The target is RNA 2',3'-cyclic phosphodiesterase from Alcanivorax.

Target sequence: MRCFIGIPVTDALADQCVTLSHSMGRATPIANLHLTLAFLGEQTQSALSQLHGSLTELAGENPPFQQLLNRCEPFPQEQGPFMALTGAACPALKQLHHDLWLCLQGYGFSPEERPFRPHITLAKPGLTQTPFKAIGDWVLPVNTLVLYRSELGEPFPSYEPLAQFPLLAGD

Starting nanobody, numbered sequentially along the chain: QLQLVESGGGLVQAGGSMRLSCAASGSIRYSYMGWHRQAPGKQRELVAAILDETTVYDDSVKGRFTISRDNTKNTVYLQMNSLKVEDTAVYYCARDNGDYGDWDYWGQGTQVTVSS

Every structure and binding outcome here is computed, and none has been measured.

## Round 1: G101D and W103F

The starting binder is our first reference, the design to beat. G101D and W103F alter its CDR3, where G101 grazes target P76 and F82, and W103 grazes target E112 and R114. Predicted affinity for this variant goes down, so the reference stands. The variant cannot be placed reliably on the target, and neither substitution can be blamed alone.

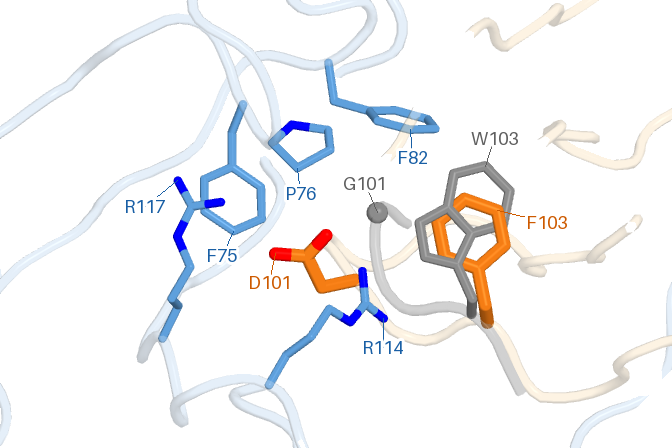
G101D and W103F laid onto the earlier pose, with old side chains gray, new ones orange and target residues, including P76, F82 and R114, blue. Here and below, any dashes link polar atoms that lie close in one sampled model; the description keeps to bonds found in a majority of the models.

## Round 2: D102Y

D102Y replaces a CDR3 aspartate resting against target F39. It leaves the binder's predicted hold tighter and joins the reference. The tyrosine keeps the F39 contact and reaches target E112. An aromatic ring probably suits a phenylalanine and an acidic neighbor better than a negative charge does.

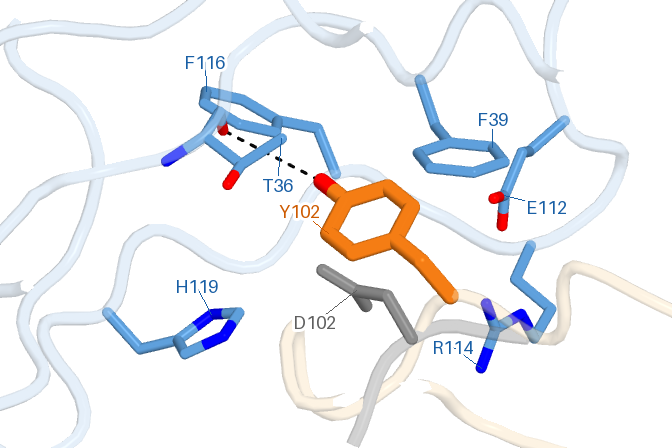
D102Y beside target F39 and E112.

## Round 3: G98I

Let's talk about G98I, at a CDR3 glycine whose backbone hydrogen-bonds to target Y159. It makes little difference to predicted binding and is not kept. The isoleucine finds no lasting partner, suggesting that the added bulk is tolerated but contributes little.

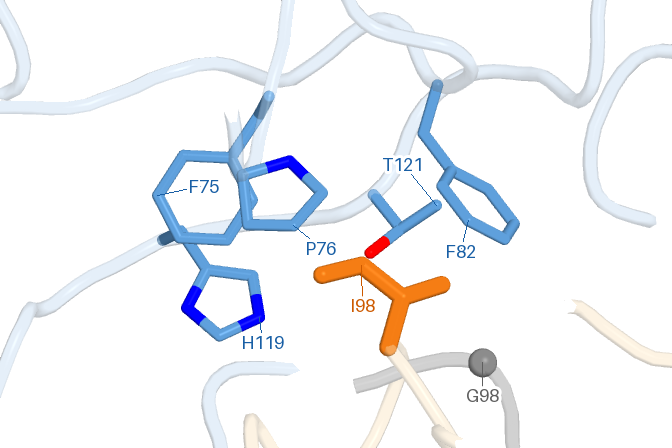
G98I near target F82, H119 and T121, with the old binder laid onto the new pose.

## Round 4: L51N and D104N

L51N changes a CDR2 leucine nestled against target P81, F82, K124 and P125. D104N changes a CDR3 aspartate that forms a salt bridge with target R2 and touches F39. Given both, predicted binding drops sharply, and the reference stays. No dependable pose emerges. Losing hydrophobic packing, a charge pair or both could be responsible.

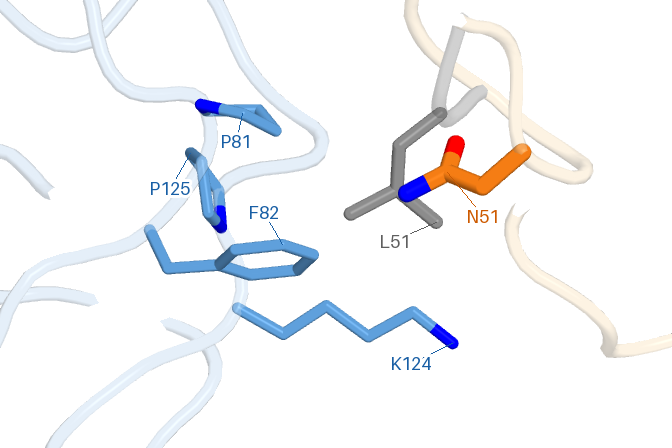
L51N among target P81, F82, K124 and P125.

## Round 5: V56T

V56T puts a hydroxyl on a framework position that leans on target Q77. Predicted affinity stays about the same, and valine remains. Threonine only brushes target Q79; its similar size may explain the even result.

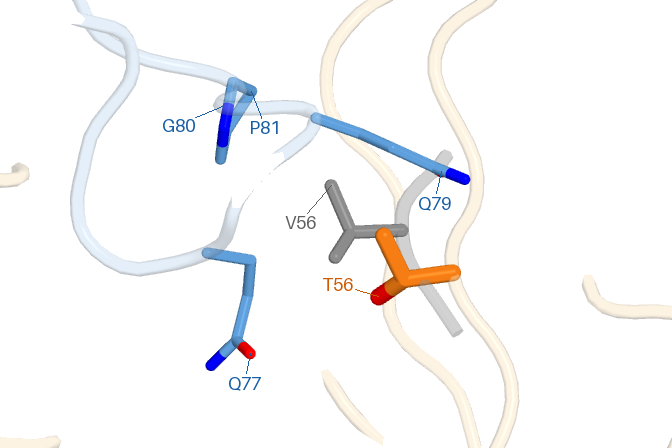
V56T near target Q77 and Q79.

## Round 6: D99S

D99S shortens a CDR3 residue that hydrogen-bonds to target H34 and T36. It leaves the modelled hold looser and is set aside. Serine makes only faint contact with target H34, T36 and Y159, probably lacking the reach and carboxylate needed for those bonds.

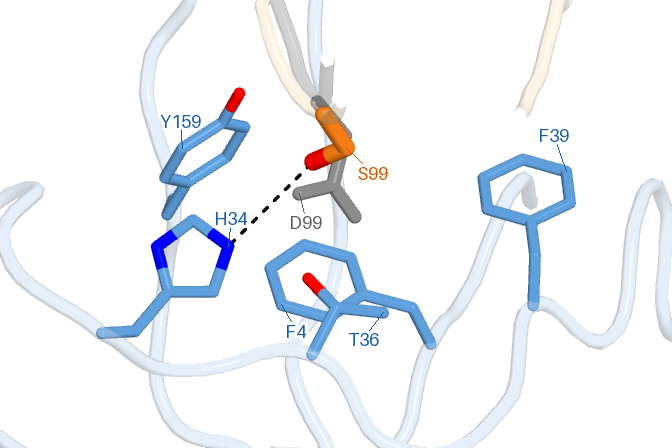
D99S with target H34, T36 and Y159.

## Round 7: Y102S

Consider Y102S, which removes the CDR3 ring lying against target F39 and E112. It hurts predicted binding, so tyrosine stays. Serine still meets F39 but misses E112. With aspartate and serine both trailing tyrosine, this position appears to reward a broad surface, beyond simply shedding charge.

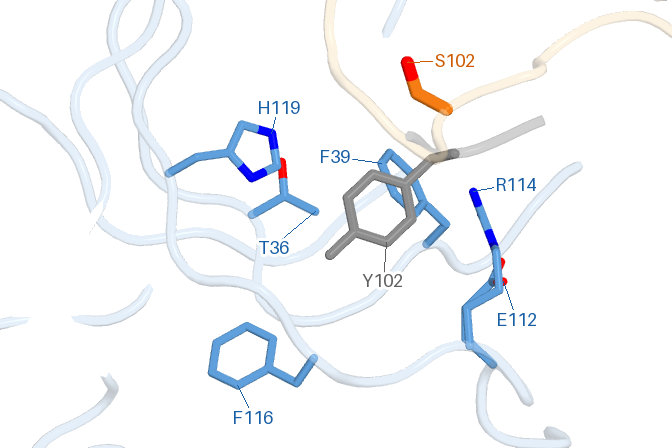
Y102S beside target F39 and E112.

## Round 8: V56Y

V56Y enlarges the framework valine that touches target Q77. Predicted binding rises, and this variant becomes the reference. Tyrosine meets the same glutamine, perhaps offering its amide a better surface. Contacts also shift elsewhere, with binder Y30 reaching target R26 and binder Y105 reaching target L152, so the benefit may not be wholly local.

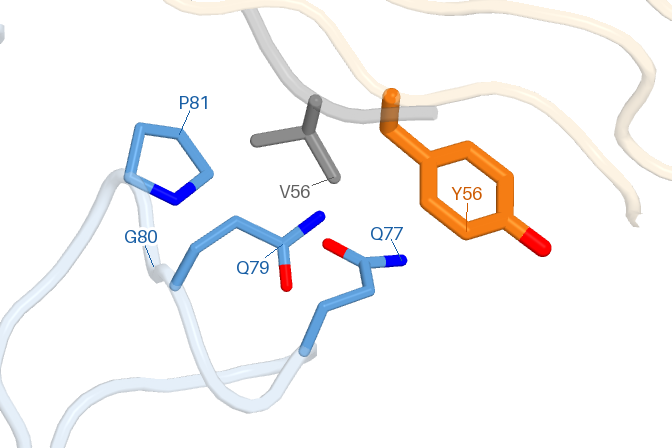
V56Y near target Q77, Q79 and P81.

## Round 9: Y56F

Y56F strips the hydroxyl from the framework tyrosine resting on target Q77. Predicted affinity goes down, and Y56 is retained. Phenylalanine still touches Q77, so the hydroxyl seems to matter, although the contacts do not show why.

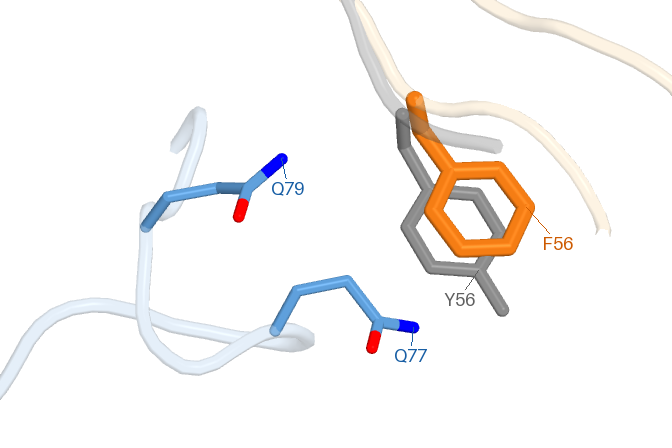
Y56F beside target Q77 and Q79.

## Round 10: S27K

S27K replaces a CDR1 serine hydrogen-bonded to target E154. It leaves the predicted grip looser than the reference's and is dropped. Lysine only skims E154. A short, well-placed hydroxyl apparently serves better here than an opposite charge on a long, flexible chain.

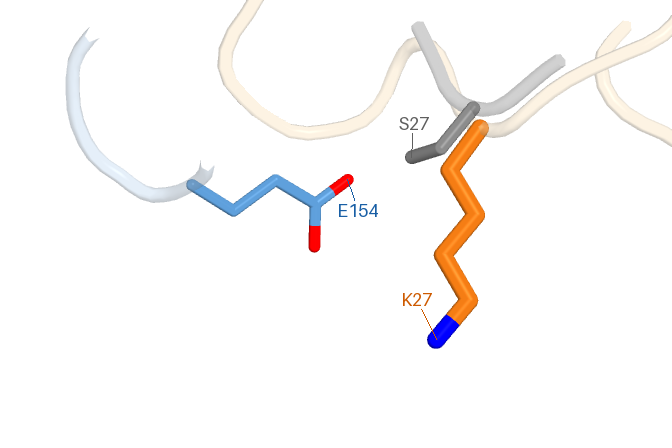
S27K next to target E154.

## Round 11: D104Q

Let's look at D104Q in CDR3, where the aspartate contacts target F39 and shares a backbone hydrogen bond with target R2. It hurts predicted binding and is not adopted. Glutamine keeps F39 but loses the bond. A negative charge may help hold this stretch of loop near the arginine.

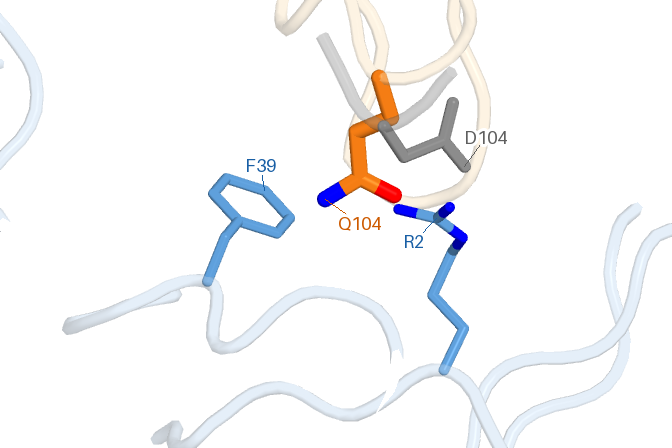
D104Q with target R2 and F39.

## Round 12: Y56W

Y56W puts a larger ring in place of the framework tyrosine against target Q77. Computed binding drops, so tyrosine stays. Tryptophan spreads across target Q77, Q79, G80 and P81 and hydrogen-bonds to the Q79 backbone. These richer contacts do not explain the loss, a reminder that touching more need not mean fitting better.

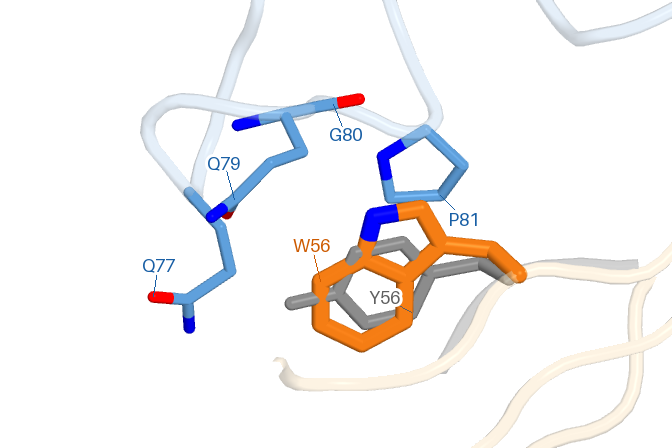
Y56W near target Q77, Q79, G80 and P81, with the old binder laid onto the new pose.

## Round 13: Y30S

Y30S trims a CDR1 tyrosine that lies against target R26, E154 and P155 and has a backbone hydrogen bond with K124. Predicted affinity goes down, leaving the reference unchanged. Serine preserves that bond and adds one to E154, which probably cannot repay the lost ring packing.

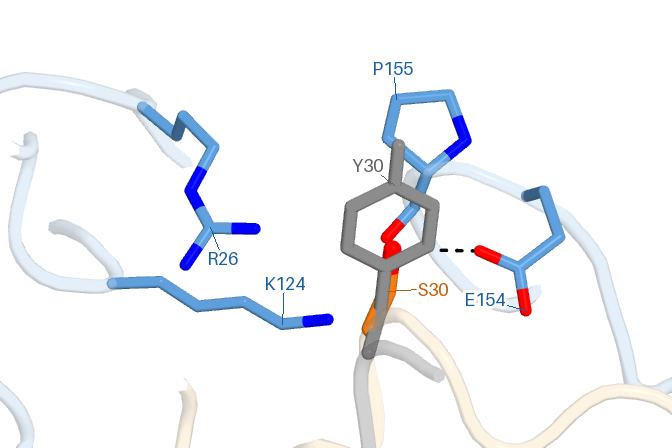
Y30S among target R26, K124, E154 and P155.

## Round 14: Y32I

Y32I replaces a CDR1 tyrosine that hydrogen-bonds to target Q77 and presses against P81 and F82. It leaves the predicted hold far looser and is discarded. The variant has no trustworthy pose, but a branched aliphatic side chain plausibly fails to replace either the flat ring or its hydroxyl.

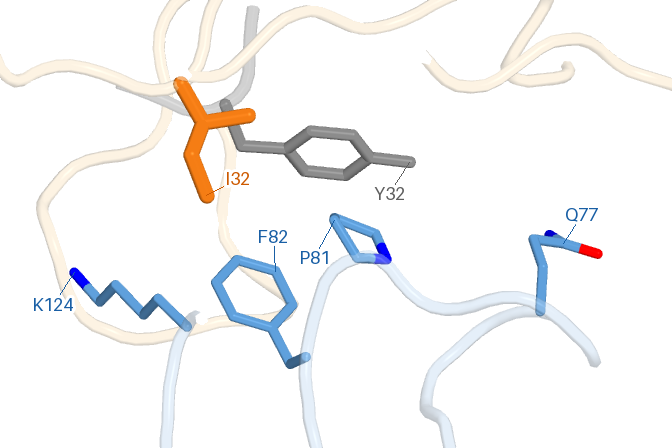
Y32I near target Q77, P81 and F82.

## Round 15: Y100G and G101H

Let's take Y100G and G101H together. In CDR3, Y100 only brushes target F75, H119 and T121, while G101 has a backbone hydrogen bond with target R114. The pair greatly helps predicted binding, and both enter the reference.

H101 keeps that bond and settles against target F75, R114, R117 and H119, while G100 lightly touches target F75, P76 and F82. Moving the bulk one position along may put a ring where it fits better, though neither substitution is tested alone.

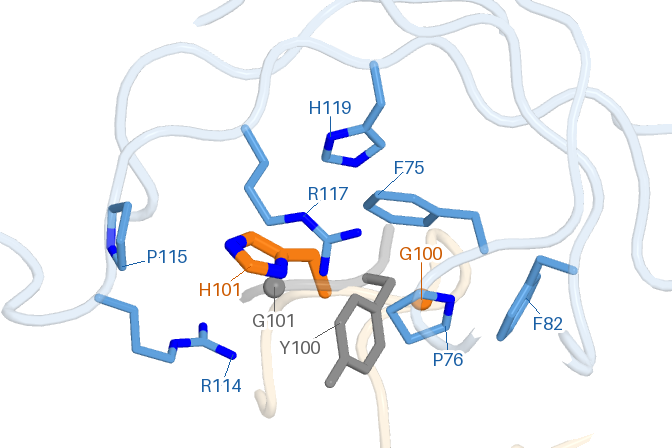
Y100G and G101H with target F75, R114, R117 and H119.

## Round 16: D99R

D99R reverses the charge of a CDR3 residue now hydrogen-bonded to target H34 and Y159, with a backbone bond to T121. Predicted binding drops steeply, and aspartate stays. Arginine retains the Y159 and T121 bonds and reaches target F39 and H119, but loses the H34 bond, while binder Y102 loses contact with F39. As with serine, the likely lesson is that this site prefers a compact carboxylate.

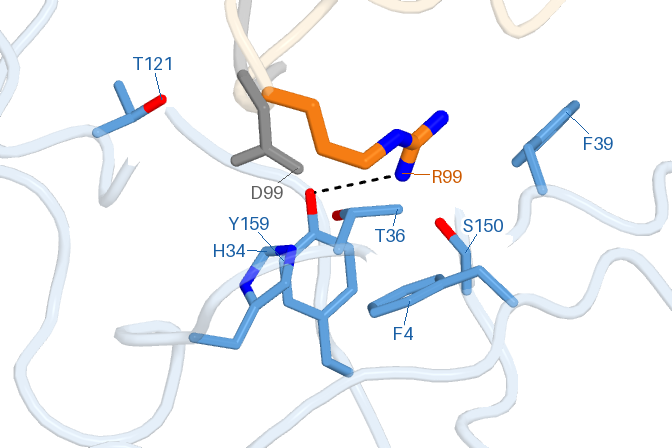
D99R among target H34, F39, T121 and Y159.

## Round 17: Y30F

Y30F removes the hydroxyl from a CDR1 tyrosine that now touches target E154 and P155 and has a backbone bond with K124. Predicted affinity stays about the same, so Y30 remains. Phenylalanine preserves these contacts and also meets target R26. Set beside Y30S, this suggests that the ring does the work.

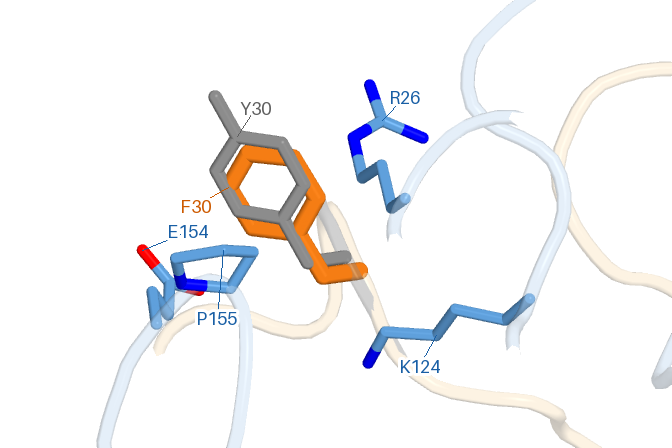
Y30F among target R26, K124, E154 and P155.

## Round 18: G100M

G100M adds a side chain to the CDR3 glycine that skims target F75, P76 and F82. It leaves the expected hold looser and is not kept. Methionine makes no stable contact, and binder Y32 loses touch with target P76. The loop may need glycine's small size or flexibility here.

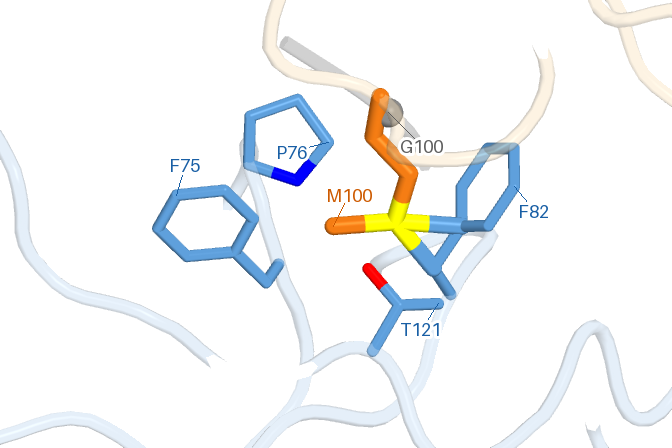
G100M near target F75, P76 and F82.

## What the predictions favor

The best design carries V56Y, Y100G, G101H and D102Y, and is predicted to bind far better than the start.

Final sequence: QLQLVESGGGLVQAGGSMRLSCAASGSIRYSYMGWHRQAPGKQRELVAAILDETTYYDDSVKGRFTISRDNTKNTVYLQMNSLKVEDTAVYYCARDNGDGHYWDYWGQGTQVTVSS

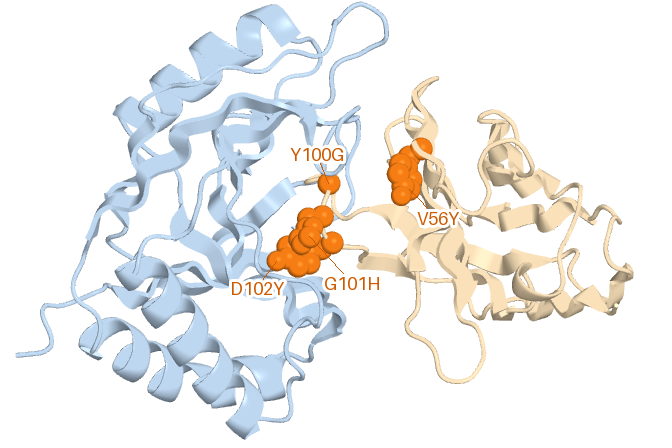
The final complex, with the target pale blue, the binder pale orange and side chains that differ from the start as orange spheres.

In the binder's CDR3, the predictions favor aspartate at 99 to hydrogen-bond with target H34 and Y159, and another at 104 near target R2. Between them, they favor G100 paired with H101, whose ring meets target F75, R114, R117 and H119, followed by tyrosine at 102 against target F39.

Elsewhere on the binder, they favor serine at 27 for target E154, an aromatic ring at 30 against target E154 and P155, and tyrosines at 32 and 56 along the target stretch from P76 to F82. Binder L51 lies against the same stretch and seems worth preserving, though it is only changed as part of a pair.

The predictions argue against removing the binder's rings at 30, 32 or 102, placing long, positive side chains at 27 or 99, or adding bulk at 100 beside H101. At 56, neither phenylalanine nor tryptophan matches tyrosine, even when the larger ring touches more of the target.